Side-chain replacements in a minibinder against a NifU-related protein

The starting design was a helical minibinder of 93 residues, set mainly by its fourth helix against a largely helical surface of a bacterial NifU-related protein. All structures and binding effects described here were predicted, and experiments might show something different.

Target sequence: MSLSDSLYKEVILDHYQNPRFRGKLESADLYEHGINPLCGDELELTINLDGNRITEIRVTGKGCSISQASGSMMAESIYGKTIAEAKDIILRFKNMILEDQDPKFDEGLEDLESMESVKKIPARIKCAVLPWNTLERAFLQLPR

Starting binder: HRRSFEEVIQEMIDLVREQGKDNPDDEDAYYIIDILREMLGADSEEDYQSAVSRIVEIIDSGFFKRYPGGDKFEVLMDLYFIEGYDLLRERHR

Modelled complex:
């Protein structure tokens, strides 16, 4: 196996071909729409909460394979988490991609590290972060 | 036997060329093949990333959707661009 690339490719391809939580909730506590103006990638995010915990999430949209796989990874990572935990995951993911920081993901979050390899294609970095920016904006709708 | 970056890019060149046989005046096909060849022959990270950026624009325009299996083809290209970058860096160590 080459140094790094076939494992990350398999993870990204799996999330593209078998997207987790794909769809749209008929009724949602949070709704947000993300658009990447450079390439026209779009996604819709619908979320239901029980207190501070994310109990339902669905992601749908259109765009490049990187944005779709990233949306699948995002939904899987935050399902069942609290808002505070999800905000921490957002921060670590974005710092991994944008600030070149070690995210220290473990315990079921290891798939997220596959997206670090997208930094090697600068034209696709915004595709990788689009779902996460959308989620962050959705959380701004919450009261303090 | 896992396919190499070069084999996948050559398969893409062959696919675009084969579709062009039915439309020999397809200047888009010639342009795309030239970019793919620039990618294979790139000697610098800058030249490689320039070729990748142009192919990404073509992917985003929907050009490859005219081919059978074009959506899957687009996914494979994005993933193999990472491998090609690593191979370029290994050659220049």
């Amino acid at each position: 196996m080459s140094l790094s690339d076939s494992l990350y490719k398999e993870v990204i391809l799996d999330h593209y071909q078998n997207p987790r939580f794909r769809g749209k909730l008929e009724s949602a506590d949070l709704y947000e729409h993300g658009i990447n103006p450079l390439c026209g990638d779009e996604l819709e995010l619908t979320i239901n909460l029980d207190g501070n915990r994310i109990t339902e999430i669905r992601v749908t949209g259109k765009g490049c394979s990187i944005s779709q796989a990233s949306g699948s990874m995002m939904a899987e990572s935050i399902y069942g988490k609290t808002i505070a935990e999800a905000k921490d995951i957002i921060l670590r993911f974005k710092n991994m991609i944008l600030e070149d920081q070690d995210p220290k993901f473990d315990e079921g979050l290891e798939d997220l590290e596959s997206m670090e390899s997208v930094k090697k294609i600068p034209a696709r970095i915004k595709c990788a972060v689009l779902p996460w920016n959308t989620l962050e904006r959705a959380f701004l709708q919450l009261p303090r | 036997h896992r396919r190499s970056f070069e084999e996948v890019i050559q398969e893409m060149i062959d696919l675009v060329r084969e579709q062009g046989k039915d439309n020999p005046d397809d200047e888009d096909a010639y342009y795309i093949i030239d970019i793919l060849r620039e990618m294979l022959g790139a000697d610098s990270e800058e030249d490689y990333q320039s070729a990748v950026s142009r192919i990404v624009e073509i992917i985003d325009s929907g050009f490859f959707k005219r081919y059978p299996g074009g959506d899957k083809f687009e996914v494979l290209m994005d993933l193999y661009f990472i491998e090609g970058y690593d191979l370029l860096r290994e050659r220049h160590r």

Along helix 4, binder Val75 rested on target Tyr16 and Ser65, binder Leu79 on target Lys9 and Ile12, and binder Phe81 and Ile82 on target Ile121. The binder's Asp78, Glu83 and Asp86 formed salt bridges with the target's Arg124, Lys9 and Lys120, respectively. Helix 3 added contacts through binder Gln49, Val56 and Asp60. Every replacement was made in the binder, and each mutant was compared with the parent sequence, meaning the best design up to that point.

The first mutant changed Gln49 to Leu in helix 3, where the glutamine had hydrogen-bonded to the backbone of target Lys120. Predicted affinity fell, and the replacement was dropped. The mutant could not be placed reliably on the target, but leucine has no polar side-chain group, so loss of that bond was a likely cause.

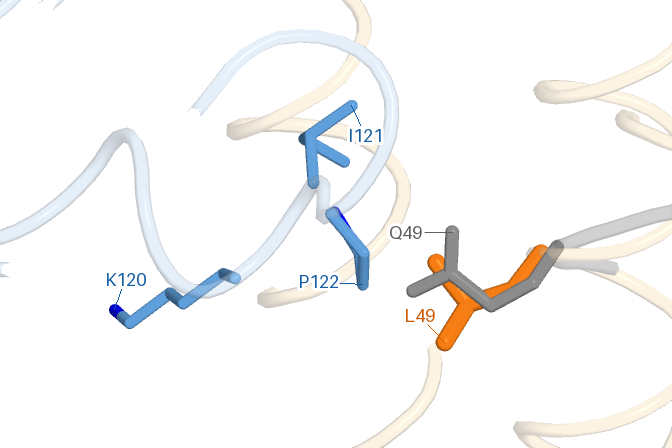
Gln49 to Leu, with the old side chain gray, the new one orange, and target Lys120, Ile121 and Pro122 blue. These views use one predicted model apiece and draw its polar contacts as dashes; a bond that most other predictions lack is treated as absent in the text.

Asp86 to Arg reversed a charge in helix 4. The aspartate had paired with target Lys120 while lying near the like charge of target Asp5. Computed binding went down, and aspartate stayed. No dependable arrangement emerged, though the result suggested that attraction to the lysine was worth more than relief from the nearby acid.

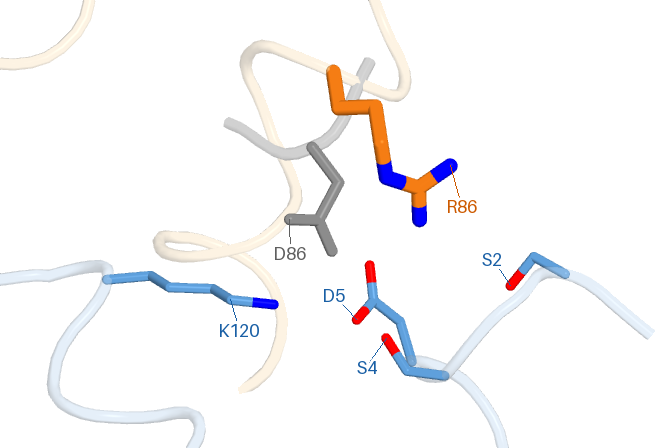
Asp86 to Arg, overlaid on the parent's pose, with target Ser2, Ser4, Asp5 and Lys120.

Val56 to Ala shortened a helix 3 side chain that had leaned on target Ala123. The predicted loss was large, and valine was retained. The mutant's position was uncertain; alanine may simply have been too short to reach so small a hydrophobic partner.

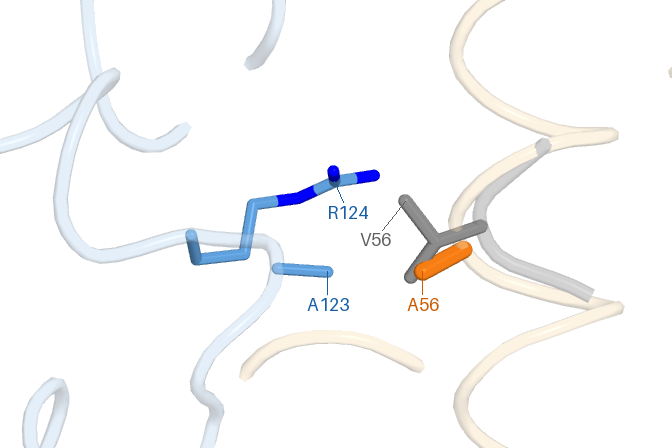
Val56 to Ala beside target Ala123 and Arg124.

Asp71 to Gly removed a helix 4 side chain that had only grazed target Tyr16. Predicted affinity rose, and this mutant became the parent sequence. The backbone of Gly71 hydrogen-bonded to target Ser65, and binder Glu74 gained hydrogen bonds to that serine's backbone and side chain, although binder Arg3 came near the like charge of target Lys9. Removing the aspartate probably let this part of the helix settle closer to the serine.

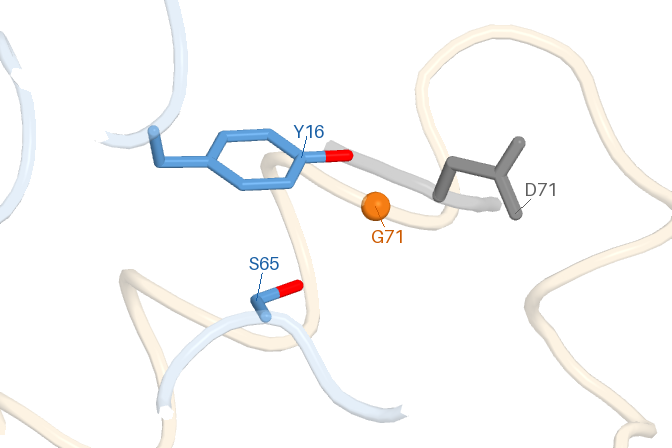
Asp71 to Gly beside target Tyr16 and Ser65.

In a binder loop, Lys65 to Arg altered a residue in faint contact with target Gly63 and Cys64. Computed binding went down sharply, so lysine was kept. There was no trustworthy complex to inspect, and the sparse original contacts did not explain such a response to a replacement that preserved charge.

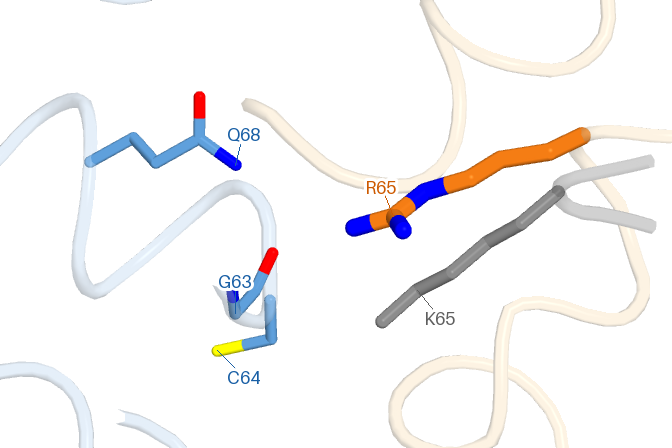
Lys65 to Arg, overlaid on the parent's pose, with target Gly63, Cys64 and Gln68.

Asp78 to Tyr put an aromatic ring in helix 4, where the aspartate had lain against target Ile121 and formed a salt bridge with target Arg124. The mutant showed a large predicted loss and was discarded. Its contacts could not be assigned, but tyrosine both removes the negative charge and adds bulk, and either could have hurt.

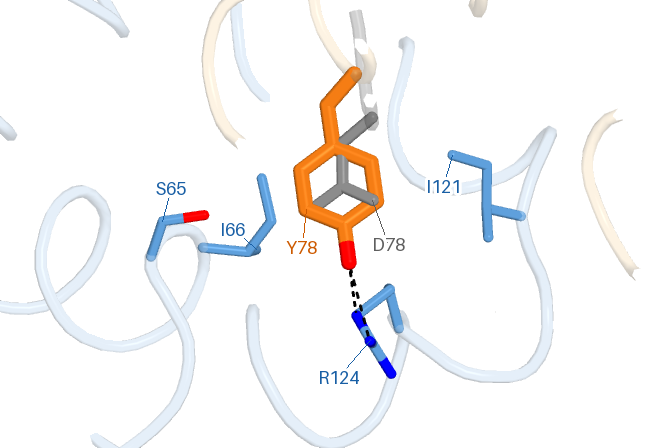
Asp78 to Tyr among target Ser65, Ile66, Ile121 and Arg124.

Gly41 to Asn changed a helix 2 position that had no consistent contact with the target. Predicted affinity fell steeply, and glycine remained. The binding mode became unclear, and interface contacts offered no explanation; an effect on the binder's own fold was one possibility.

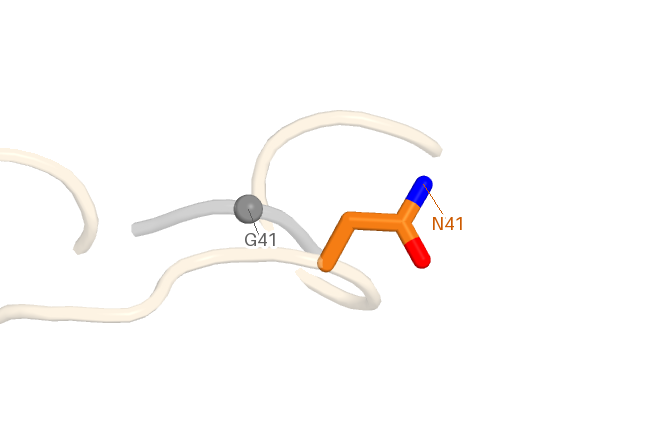
Gly41 to Asn, with no target residue near enough to be drawn.

Val75 to Leu enlarged the helix 4 residue resting on target Tyr16 and Ser65. The result was a large predicted loss, and the parent sequence stood. No reliable placement was found. Leucine stays hydrophobic and adds only one carbon, and the contacts did not reveal why it fared so poorly here.

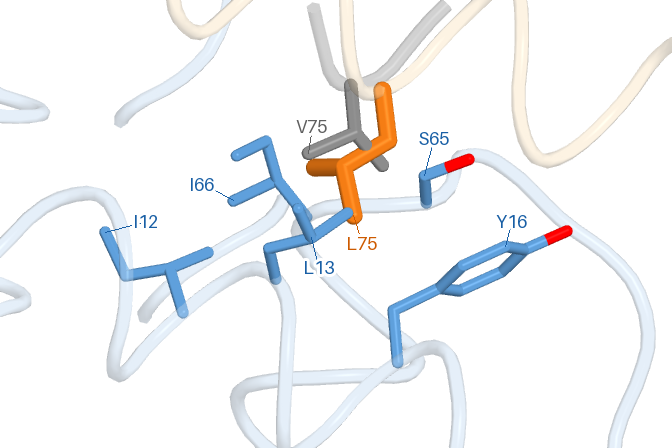
Val75 to Leu among target Ile12, Leu13, Tyr16, Ser65 and Ile66.

Val75 to Tyr put a much bigger side chain at the same contact with target Tyr16 and Ser65. Computed binding again went far down, and the mutant was set aside. Its geometry was unresolved, but a rigid ring with a polar tip may have been hard to accommodate.

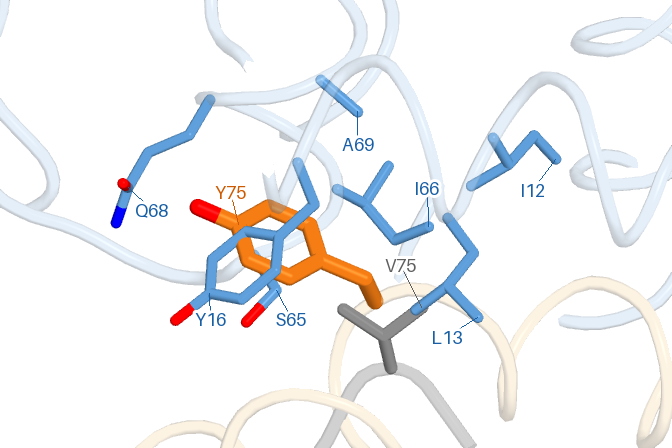
Val75 to Tyr, overlaid on the parent's pose, with target residues including Ile12, Leu13, Tyr16, Ser65 and Ile66.

Glu74 to Arg replaced the helix 4 glutamate that touched target Cys64 and hydrogen-bonded to target Ser65. A large predicted loss followed, and glutamate was kept. No credible new contacts could be read. Arginine's side chain donates hydrogen bonds where glutamate's accepts them, and its charge may also have been unwelcome near target Arg124.

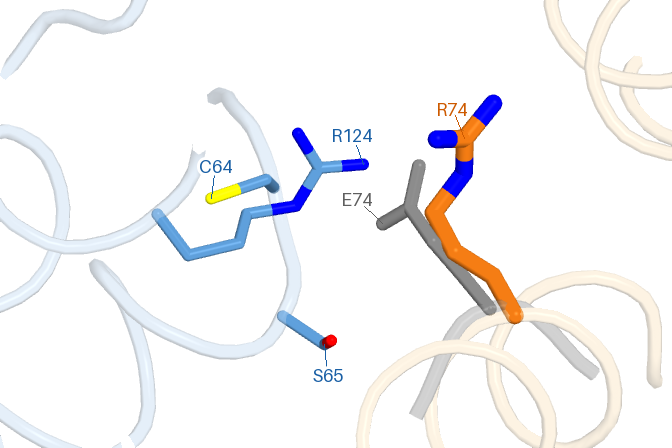
Glu74 to Arg beside target Cys64, Ser65 and Arg124.

Glu74 to Gln offered target Cys64 and Ser65 a neutral side chain of nearly the same shape. Predicted affinity fell heavily here too, leaving the parent unchanged. Although this complex was also uncertain, the two mutants together suggested that the site needed the charged carboxylate itself, beyond mere size and polarity.

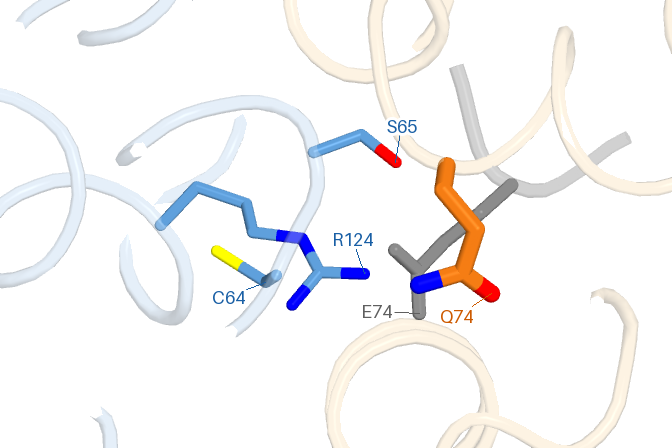
Glu74 to Gln, overlaid on the parent's pose, with target Cys64, Ser65 and Arg124.

Asp78 to Glu lengthened the acid that met target Ile121 and Arg124. Computed binding was about level, and aspartate stayed. Glutamate gave up the contact with the isoleucine but still lay against the arginine and kept the salt bridge. Set beside the tyrosine mutant, this suggested that charge mattered more than exact length.

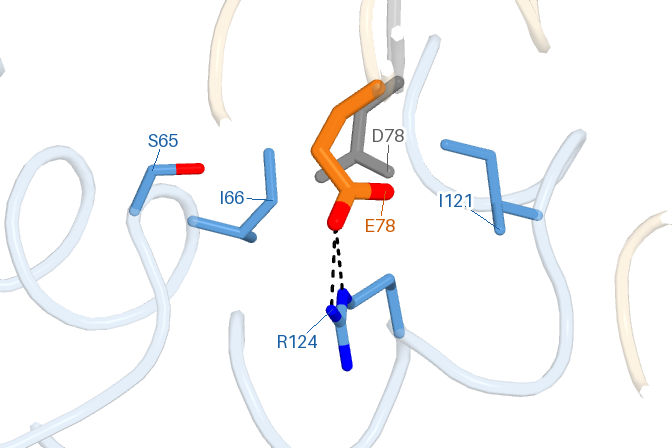
Asp78 to Glu among target Ser65, Ile66, Ile121 and Arg124.

Tyr85 to Lys exchanged a helix 4 ring that had lain against target Lys120. The predicted loss was severe, and tyrosine was retained. The mutant had no well-defined position, plausibly because a surface supporting the target lysine's hydrocarbon stem had given way to a repelling charge.

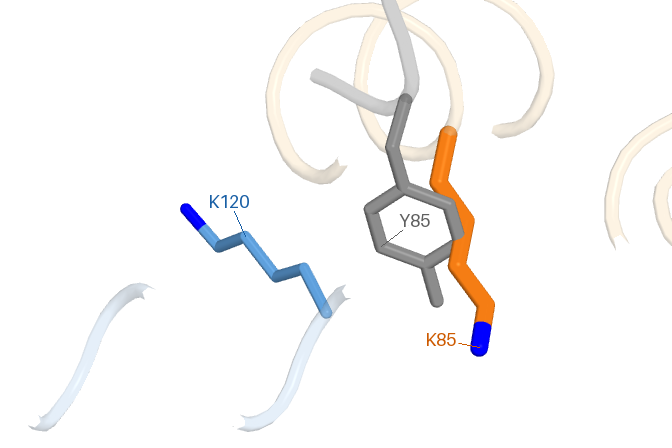
Tyr85 to Lys, overlaid on the parent's pose, with target Lys120.

Phe63 to Arg changed a binder loop residue with no lasting target contact. Computed binding went up, and Arg63 joined Gly71 in the parent sequence. The arginine made no stable contact either, but the backbone of binder Lys72 gained a hydrogen bond to target Tyr16. The benefit was presumably indirect, perhaps through the way the loop positioned helix 4.

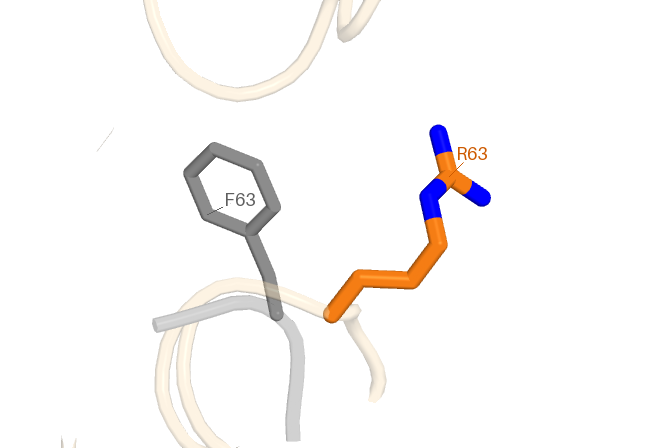
Phe63 to Arg, with no target residue near enough to be drawn.

Val75 to Leu was then made in this new parent, where valine still touched target Tyr16 and Ser65. It brought a predicted gain and was carried forward. Leucine kept those partners and also reached target Ile12, Leu13 and Ile66, while binder Gln49 lost contact with target Pro122 and binder Asp78 with target Ile66. Fuller coverage of the hydrophobic patch probably outweighed those losses. Only Arg63 distinguished this mutant from the earlier leucine mutant, so the predicted effect of an interface replacement had depended on a residue outside the interface.

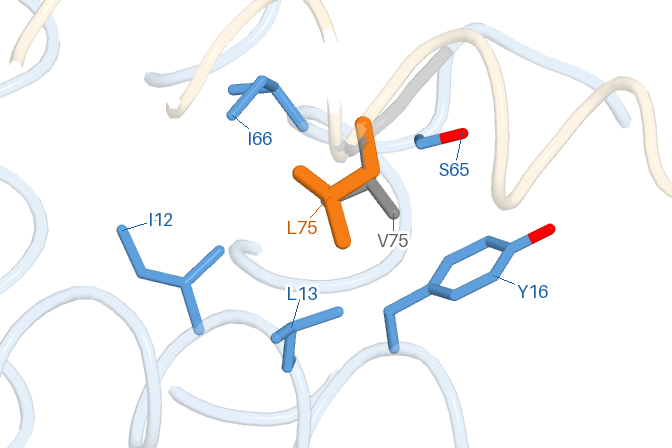
Val75 to Leu among target Ile12, Leu13, Tyr16, Ser65 and Ile66.

Lys72 to Gln neutralized a helix 4 residue that brushed target Tyr16 and Gln17. Predicted affinity was essentially unchanged, and lysine remained. The new glutamine hydrogen-bonded to target Gln17, but such a peripheral bond may have offered little over bonding to water.

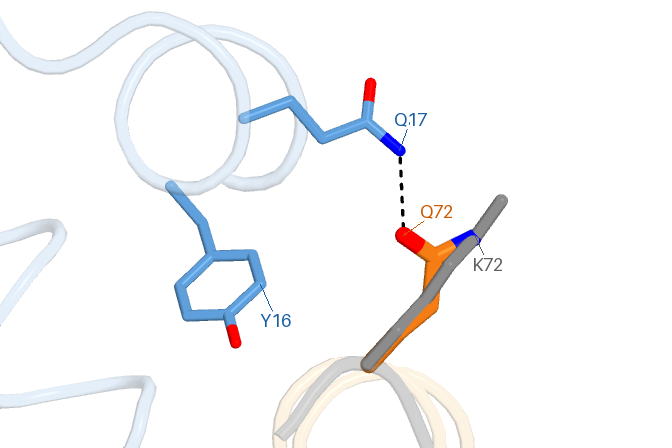
Lys72 to Gln beside target Tyr16 and Gln17.

Ile82 to Tyr altered a helix 4 residue nestled among target Tyr8, Ser117, Lys120 and Ile121. Computed binding went down markedly, and isoleucine was kept. The binder shifted, with tyrosine retaining only target Lys120 of those partners and hydrogen-bonding to target Lys9. New contacts appeared, including a salt bridge from binder Arg3 to target Glu10, but binder Gln49 lost its hydrogen bond to target Lys120 and binder Asp60 its salt bridge to target Arg124. The ring probably fitted poorly in isoleucine's place and displaced helix 3 as well.

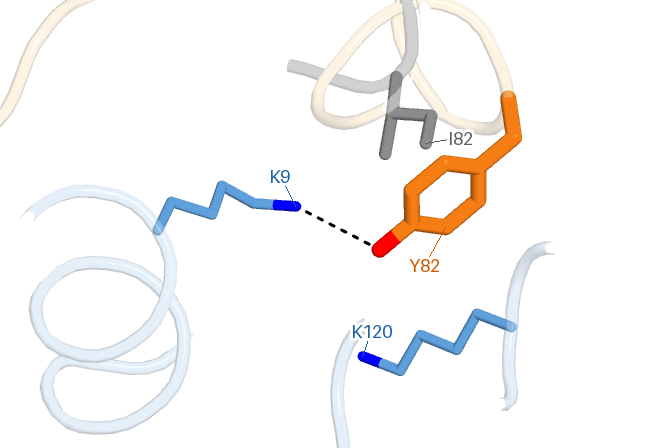
Ile82 to Tyr, with the old binder overlaid on the new pose, beside target Lys9 and Lys120.

The best design overall carried Phe63 to Arg, Asp71 to Gly and Val75 to Leu. It showed a large predicted gain over the start, and its interface was modelled with confidence.

Final binder: HRRSFEEVIQEMIDLVREQGKDNPDDEDAYYIIDILREMLGADSEEDYQSAVSRIVEIIDSGRFKRYPGGGKFELLMDLYFIEGYDLLRERHR

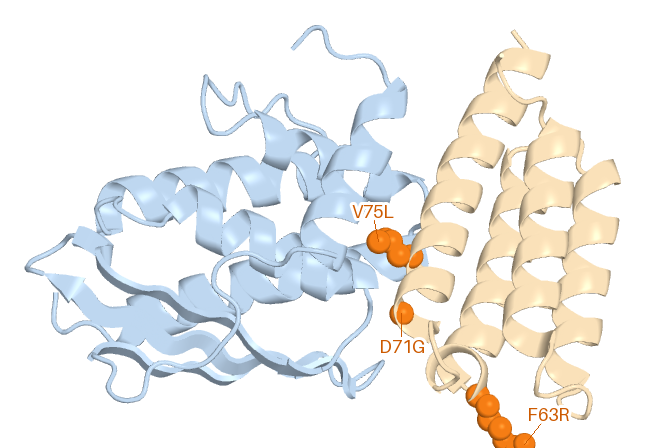
The final complex, with the target pale blue, the binder pale orange, and side chains that differ from the start as orange spheres.

Against this target, the predictions favored a helix combining fitted hydrophobic side chains with acids facing the target's basic residues. Binder Leu75 covered the patch around target Ile12, Leu13, Tyr16 and Ile66, though it was favored only with binder Arg63 present. Binder Ile82 suited the space by target Tyr8 and Ile121, and binder Tyr85 supported target Lys120. Near target Ser65, the preference was for glycine at binder position 71 and glutamate at 74. Either acid served at binder position 78, opposite target Arg124, and aspartate was preferred at 86, opposite target Lys120. Binder Asp60, Leu79, Phe81 and Glu83 also made contacts but were never varied.

The predictions disfavored tyrosine at binder positions 75, 78 and 82, positive charge at 74, 85 and 86, and even a neutral amide at 74. They also favored keeping the binder's Gln49 and Val56 in helix 3, along with its Gly41 and Lys65, where having little or no target contact did not make a residue safe to replace.